The site poses a mixed chemical problem: its strands display leucine, valine and phenylalanine side chains among aspartates, lysines and threonines, so a binder must cover nonpolar surface while accommodating nearby charges. The target is a secretion system C-terminal sorting domain-containing protein from Paracoccaceae, possibly a single domain of it, and the binder is an antibody Fv with heavy (HC) and light (LC) chains.

Target: MSTVVSGVAFAGSDDTQITLESYDGTLFLVGQLDDVKNGFYLIDVEGLGVLTVDTTKVICNGSACPSSS

Starting design: VH: QVQLQESGPGLVAPSQSLSITCTVSGFSLTDALMNWVRQPPGKGLEWLGMILDDRATQYNSALKSRLSISKDNSKSQVFLKMNSLHTDDTARYYCARIDSTYFQYWGQGTTLTVSS VL: DIVLTQSPASLSASVGETVTITCRASGNIGSSVAWYQQKQGKSPQLLVYSASNLADGVPSRFSGSGSGTQYSLKINSLQPEDFGSYYCQHDFYTPYTFGGGTKLEIK

Backbone model:
């Protein structure tokens, strides 16, 4: 059974685009990384706006992803 | 020590607007994910929306046409506005720091009654 | 929006019993589930985050489990202070939503 995250996000620039994947591999979000703040990714997903995602619950993929500290 | 305190009008007539203020202390609003949640009498919790900053707001999709959340970091205040009130909007309104982490703080809530 | 369905809506149990409350999500929420306790007239308090992690200060008789769309809160050796309402919540991304609640009454 596959689960697909509904992501309509396409940034005008790929240099800030990331993919956030849940650790159980069942969900991901594609969007433009807006900020990383107090343990949250702020990801701008087209059609949904800026969403907040706990950094401890996802794997971040893309060149804009911060290193884990 | 962390404190959140809601203040609002108590009683409002239908079709008017609600404005509730949450005053916080013990942490910086700048970095906090702040939420509004309401609970009608005898019923469950309903998430209304959140703000992290002015570019990071999200609202309950069923209510978003009537809701506005903002904050003033320098005053340590978060604001909830709701337009076009109905009697069904009668509830206790909470502000809360609700993260997907273990840091959770809730105010005591303020009761809004919408009645002619 | 993700809909969370809690069962049972109400539950009666005796001190010392073990109870389980379930929360079913309308779609996968990546184990991003929190559980709250609310005593009558009080604000909700966090019990469990990320499906299975106990919040600070929560007694070890509480435990959370689950994955995918099915999650549970278990209370072992029920105490008089556990009477109240319990809510699940998903928080992977906004909008966050709460389950309908379970009212736990002590016999």
């Amino acid at each position: 059974m596959s689960t697909v995250v509904s992501g309509v996000a396409f940034a005008g620039s790929d240099d800030t685009q990331i993919t956030l994947e849940s650790y159980d591999g069942t969900l991901f979000l594609v969007g433009q990384l807006d900020d990383v703040k107090n343990g949250f990714y702020l990801i701008d997903v087209e059609g949904l706006g800026v969403l907040t995602v706990d950094t401890t619950k996802v794997i971040c993929n893309g060149s804009a992803c911060p290193s884990s500290s | 020590q962390v404190q959140l305190q809601e203040s609002g009008p108590g009683l409002v007539a239908p079709s008017q607007s609600l404005s509730i203020t949450c005053t916080v202390s013990g942490f910086s609003l700048t970095d906090a994910l702040m939420n509004w949640v309401r609970q009608p009498p005898g019923k469950g919790l309903e998430w209304l929306g959140m703000i992290l900053d002015d570019r990071a707001t999200q609202y309950n999709s069923a209510l978003k046409s009537r809701l506005s959340i903002s904050k003033d970091n320098s005053k340590s205040q978060v604001f909830l506005k709701m337009n076009s009130l109905h009697t069904d909007d009668t509830a206790r309104y909470y502000c809360a720091r609700i993260d997907s982490t273990y840091f959770q703080y809730w105010g005591q809530g303020t009761t809004l009654t919408v009645s002619s | 929006d993700i809909v969370l369905t809690q069962s049972p809506a109400s539950l009666s149990a005796s001190v010392g019993e073990t109870v389980t409350i379930t929360c079913r999500a309308s779609g996968n929420i990546g184990s991003s589930v929190a559980w709250y306790q609310q005593k009558q007239g009080k604000s909700p308090q966090l019990l469990v985050y990320s499906a299975s992690n106990l919040a600070d200060g929560v007694p070890s008789r509480f435990s959370g489990s689950g994955s995918g769309t099915q999650y549970s809160l278990k209370i072992n050796s029920l105490q008089p202070e556990d009477f109240g309402s319990y809510y699940c919540q998903h928080d992977f991304y906004t909008p966050y939503t709460f389950g309908g609640g379970t009212k736990l009454e002590i016999k």

Numbering is sequential along each chain shown and follows no antibody scheme. All structures are computed, and every outcome is derived from their modelled interfaces rather than measured.

## Trial 1

LC F92G/T94M is predicted to be deleterious relative to the starting design. LC Phe92, in CDR-L3, rests against target Ser22, Leu27, Leu29 and Val58, while LC Thr94 only grazes target Leu51 and Thr52. The variant has no reliable pose. Glycine plausibly leaves the nonpolar patch uncovered, although the methionine may also contribute.

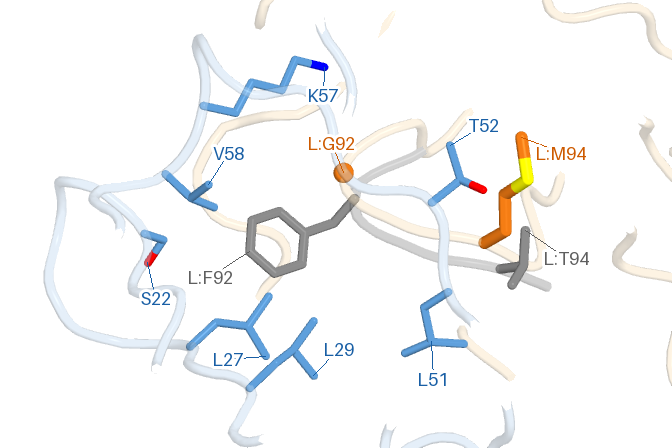
LC F92G/T94M near target Leu27, Leu29 and Thr52, with old side chains gray, new ones orange and target residues blue. Here and below, any dashes link polar atoms that lie close in one sampled model; the text follows the consensus of the predictions, so the two can differ.

## Trial 2

The calculation disfavors HC Q58V/LC Y96R. HC Gln58 in CDR-H2 skims target Val50 and Leu51, and LC Tyr96 in CDR-L3 skims target Thr52. The variant cannot be placed with confidence, which such marginal contacts do not explain.

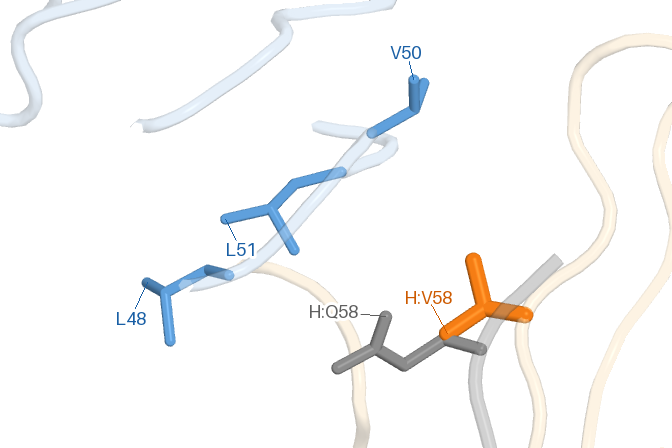
HC Q58V beside target Leu48, Val50 and Leu51.

## Trial 3

HC R55L/LC S50T is predicted to be neutral. In CDR-H2, Leu55 forfeits the arginine's salt bridge to target Asp34, and neither residue at LC position 50 engages the target steadily. Elsewhere, HC Ala56 leaves target Leu42 and HC Thr30 gains a backbone hydrogen bond to target Asn38. The salt bridge appears dispensable.

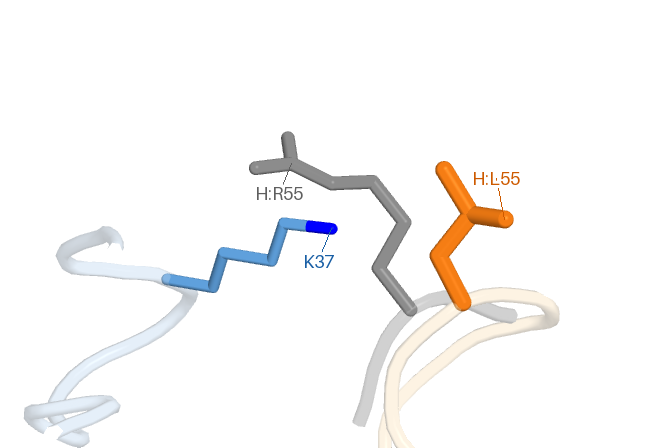
HC R55L near target Lys37, with the old binder laid onto the new pose.

## Trial 4

With HC D31S, predicted binding is essentially unchanged. In CDR-H1, Asp31 lies against target Asn38 and makes a backbone hydrogen bond to it. Serine retains only the packing, suggesting that neither the charge nor that bond is critical.

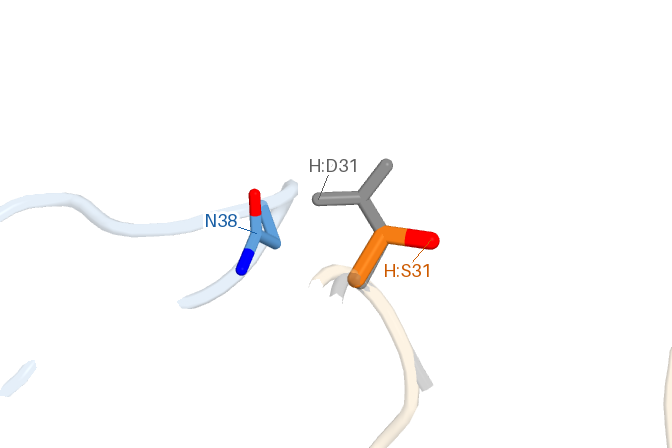
HC D31S and target Asn38, with the old binder superposed on the new pose.

## Trial 5

Predicted binding is weaker with HC D31T/D53S. HC Asp31 contacts target Asn38, while HC Asp53 in CDR-H2 pairs with target Lys37 despite lying near the like-charged target Asp35. No dependable pose emerges. Since position 31 tolerates serine, the lost salt bridge is a reasonable suspect, but the branched threonine cannot be excluded.

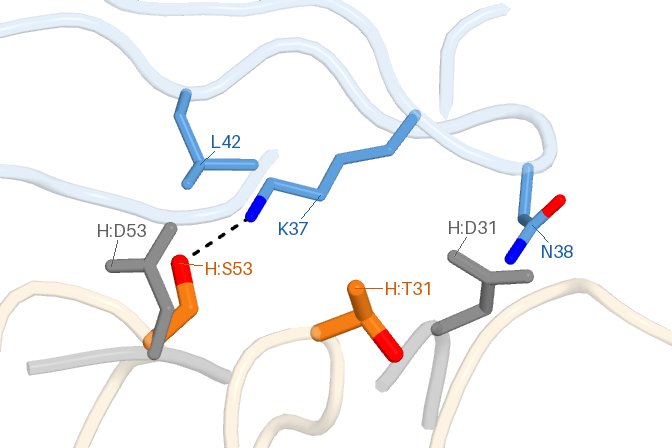
HC D31T/D53S near target Lys37, Asn38 and Leu42.

## Trial 6

HC R97L is neutral in the calculation. Arg97, in CDR-H3, only brushes target Asn38, and leucine makes no persistent contact. LC Phe92 gains contact with target Lys57, while HC Arg55 loses its salt bridge. The starting design remains the best design so far.

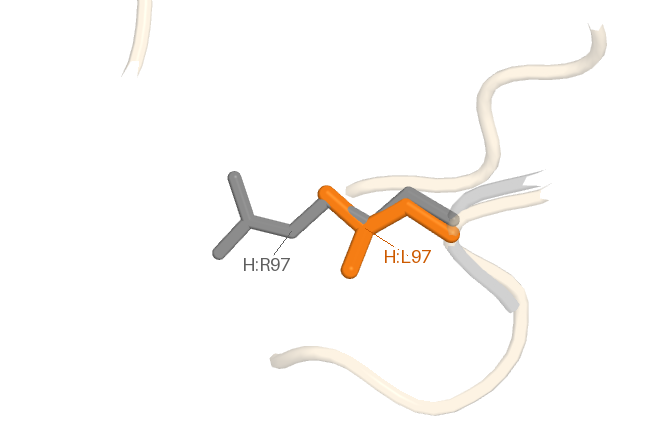
HC R97L, with the old binder laid onto the new pose and no target residue close enough to be drawn.

## Trial 7

HC Q58V/I98Y is predicted to be beneficial and becomes the best design so far. In CDR-H3, Ile98 has no steady target contact, whereas Tyr98 lies against target Phe40 and hydrogen-bonds to target Asp54, pairing an aromatic ring and a hydroxyl with suitable partners. HC Val58 merely grazes target Thr52. HC Met50 shifts from target Thr52 to Phe40, HC Leu52 gains a backbone hydrogen bond to target Asn38, and the HC Arg55 salt bridge disappears. Tyrosine is the likelier contributor, though the substitutions are not separated here.

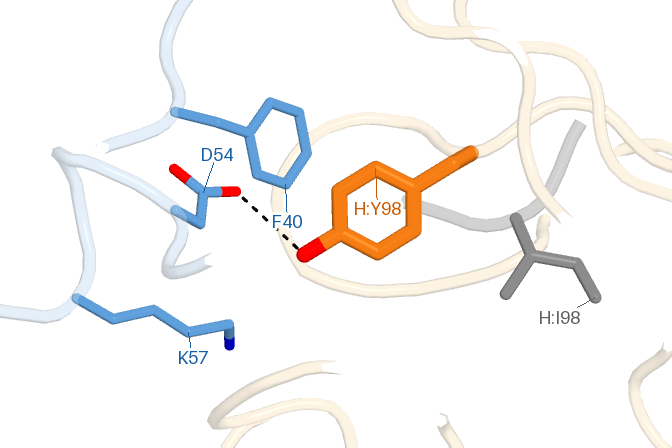
HC I98Y with target Phe40, Asp54 and Lys57, the old binder being laid onto the new pose.

## Trial 8

LC F92Y/Y93D is disfavored against the new best design. LC Phe92 covers the target patch around Leu27, and LC Tyr93 rests on target Leu51. The variant's pose is uncertain. Adding a hydroxyl and a carboxylate beside leucines may carry a desolvation cost.

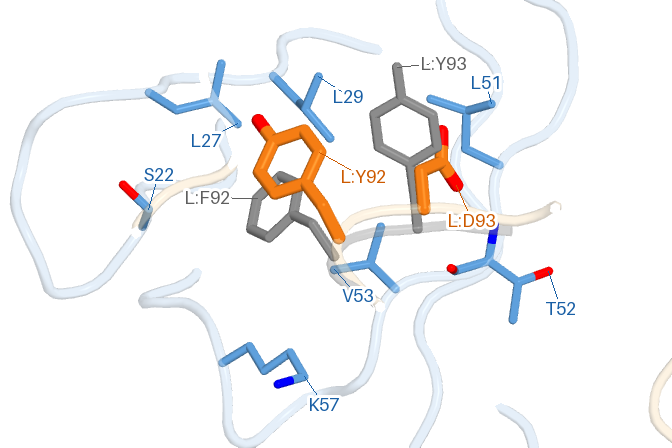
LC F92Y/Y93D near target Leu27, Leu29 and Leu51, with the variant laid onto the earlier design's pose.

## Trial 9

Predicted binding is much stronger with LC F92I, which is carried forward. Of the phenylalanine's partners, target Ser22, Leu27, Leu29 and Val58, isoleucine keeps only Leu27. However, LC Tyr93 now reaches target Leu29, and LC Thr94 hydrogen-bonds to the backbone of target Thr52. The smaller hydrophobic side chain may let the whole loop settle against the strands.

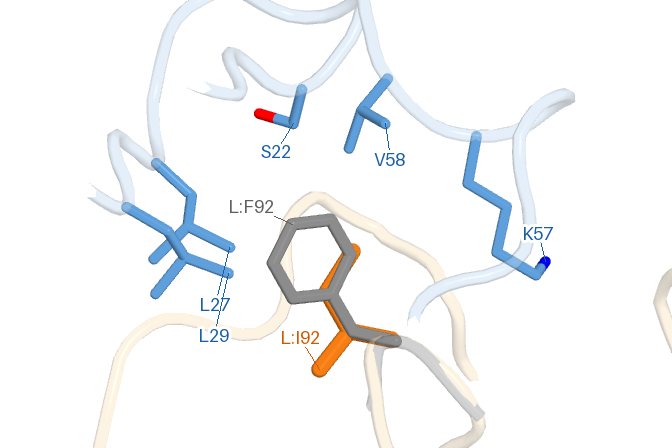
LC F92I among target Ser22, Leu27, Leu29 and Val58.

## Trial 10

HC Y98L is predicted to be deleterious. Leucine only grazes target Phe40 and cannot reproduce the tyrosine's hydrogen bond to target Asp54. HC Ser100 also loses a hydrogen bond to target Thr56. This single substitution supports a role for Tyr98 that neither aliphatic residue tried here fills.

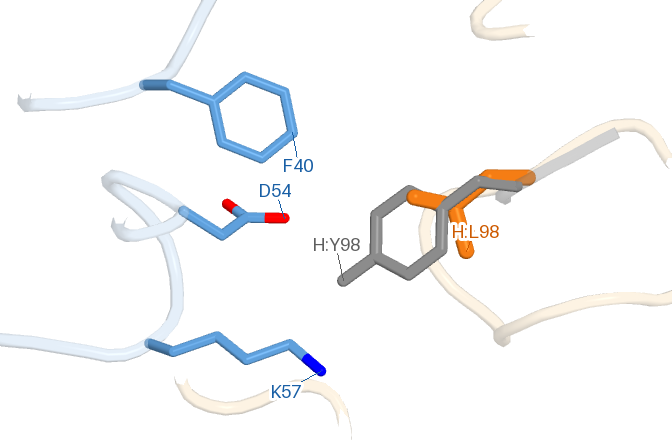
HC Y98L beside target Phe40, Asp54 and Lys57.

## Trial 11

The calculation strongly disfavors HC M50G/LC D91K. HC Met50 lies against target Phe40, and LC Asp91 in CDR-L3 forms a salt bridge with target Lys57. Neither replacement holds a target contact, and CDR-H2 rearranges, with HC Asp53 pairing with target Lys37. Lost packing and a positive charge introduced near target Lys57 could both be responsible.

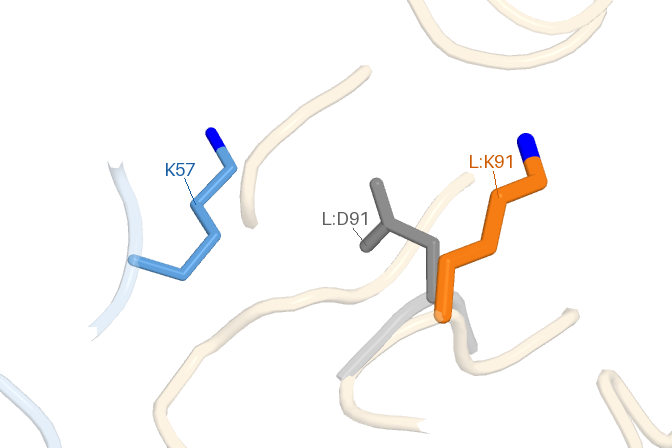
LC D91K and target Lys57.

## Trial 12

LC D91Y/I92W makes predicted binding much weaker. LC Tyr91 abandons the salt bridge to target Lys57. LC Trp92 extends from target Leu27 to Leu29 and Val58, but LC Asn28 and Ser31 lose contacts with target Thr26 and Asp24, respectively. Broader coverage does not rescue the pair, and the bulkier residues may displace CDR-L1.

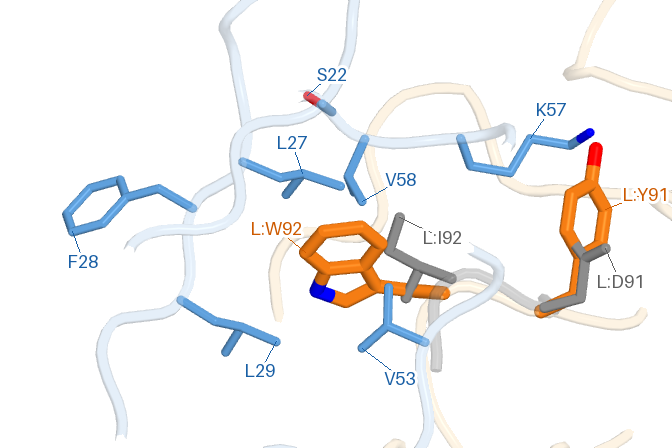
LC D91Y/I92W near target Leu27, Leu29, Lys57 and Val58.

## Trial 13

The predicted effect of LC S32E is neutral, and it is not retained. Ser32 in CDR-L1 already touches target Lys57. Glutamate adds a salt bridge, while HC Ser100 loses its bond to target Thr56. A further carboxylate may offer little to a lysine already paired with LC Asp91.

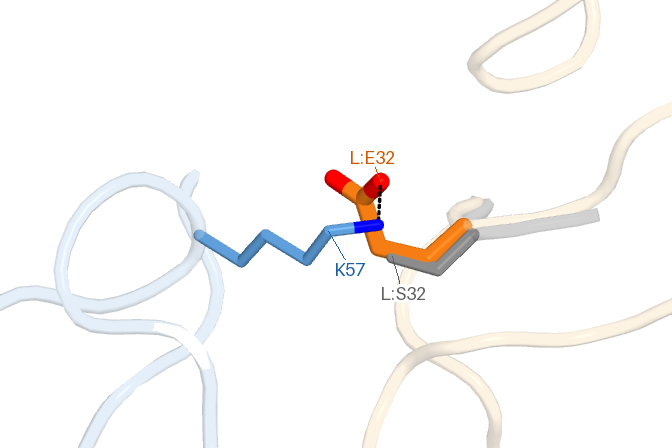
LC S32E and target Lys57.

## Trial 14

HC L33Y is neither favored nor disfavored by the calculation. In CDR-H1, tyrosine preserves the leucine's contact with target Phe40, lies against target Asn38 and hydrogen-bonds to its backbone. The bond from HC Ser100 to target Thr56 is again lost. The added contacts bring no net gain, so leucine stays.

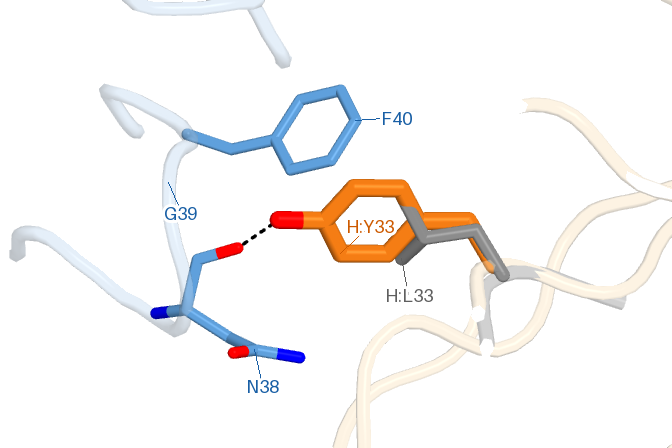
HC L33Y beside target Asn38, Gly39 and Phe40.

## Trial 15

HC L33V/T101S is favored by the calculation and becomes the best design so far. HC Val33 maintains the packing against target Phe40. In CDR-H3, Thr101 only skims target Lys57, whereas Ser101 hydrogen-bonds to it, perhaps because the unbranched side chain orients its hydroxyl more freely. The gain comes despite HC Ser100 losing target Thr56, and cannot be assigned to either substitution alone.

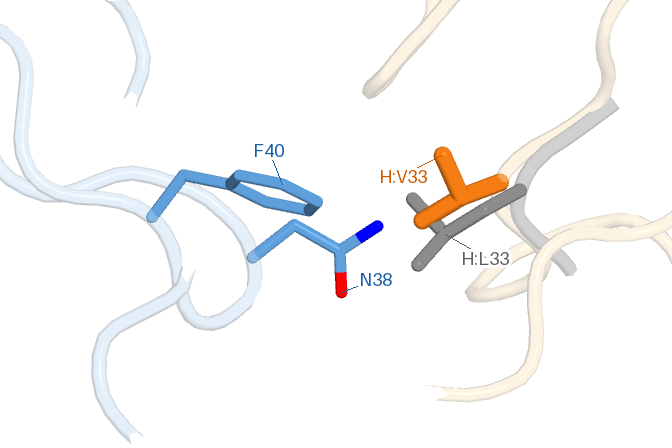
HC L33V near target Asn38 and Phe40.

## Trial 16

LC S50N/I92K is predicted to be strongly deleterious. LC Ser50 in CDR-L2 only brushes target Lys57, while LC Ile92 sits against target Leu27. The variant yields no trustworthy pose. Placing a positive charge on a nonpolar patch near target Lys57 is the more plausible cause, though it is not isolated.

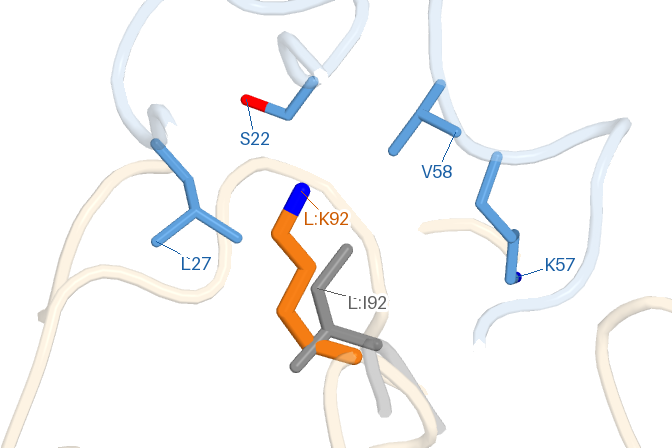
LC I92K near target Leu27, Lys57 and Val58, with the variant laid onto the earlier design's pose.

## Trial 17

Predicted binding stays about the same with LC S31G/S32E, which is not adopted. LC Gly31 gives up the serine's hydrogen bonds to target Asp24, while LC Glu32 again forms a salt bridge with target Lys57. LC Asn28 gains a hydrogen bond to target Thr26, and LC Tyr93 loses contact with target Leu27. These changes may offset one another.

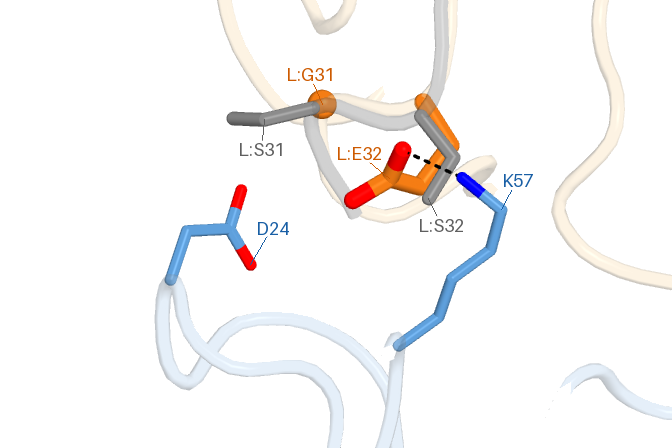
LC S31G/S32E with target Asp24 and Lys57.

## Final design and site preferences

The best design overall comes from trial 15 and carries HC L33V/Q58V/I98Y/T101S and LC F92I. Its modelled interface is confident, and its predicted binding is much stronger than that of the starting design.

Final design: VH: QVQLQESGPGLVAPSQSLSITCTVSGFSLTDAVMNWVRQPPGKGLEWLGMILDDRATVYNSALKSRLSISKDNSKSQVFLKMNSLHTDDTARYYCARYDSSYFQYWGQGTTLTVSS VL: DIVLTQSPASLSASVGETVTITCRASGNIGSSVAWYQQKQGKSPQLLVYSASNLADGVPSRFSGSGSGTQYSLKINSLQPEDFGSYYCQHDIYTPYTFGGGTKLEIK

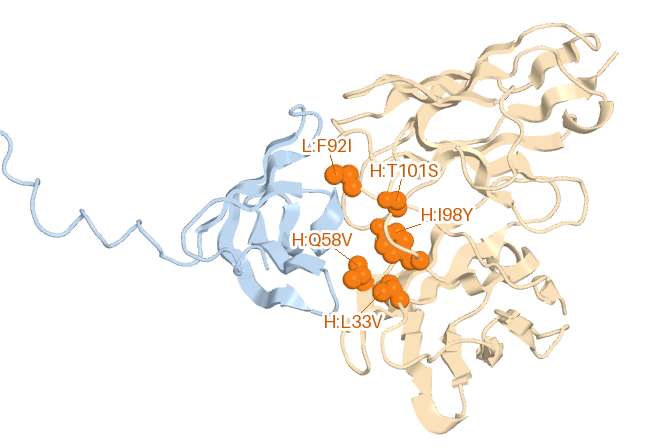
The final complex, with the target pale blue, the binder pale orange and side chains that differ from the start as orange spheres.

The predictions favor hydrophobic cover for two target regions. Target Phe40 is met by HC Val33, Met50, Leu52 and Tyr98, with position 98 best served by a ring whose hydroxyl also reaches target Asp54. Target Leu27, Leu29 and Leu51 are covered by a compact, branched residue at LC 92 together with the aromatic LC Tyr93.

Among polar contacts, the favored designs keep a carboxylate at LC 91 for target Lys57, and the best places serines at HC 100 and 101 for target Asp54 and Lys57, respectively. LC Thr94 hydrogen-bonds to the backbone of target Thr52.

The predictions argue against replacing HC Tyr98 with an aliphatic residue. On evidence from paired substitutions only, they also discourage removing LC Asp91, stripping HC Met50, or placing glycine, lysine or larger aromatics at LC 92. Extra contacts from LC Glu32 or HC Tyr33 bring no predicted gain, so fit appears to matter more than the number of interactions.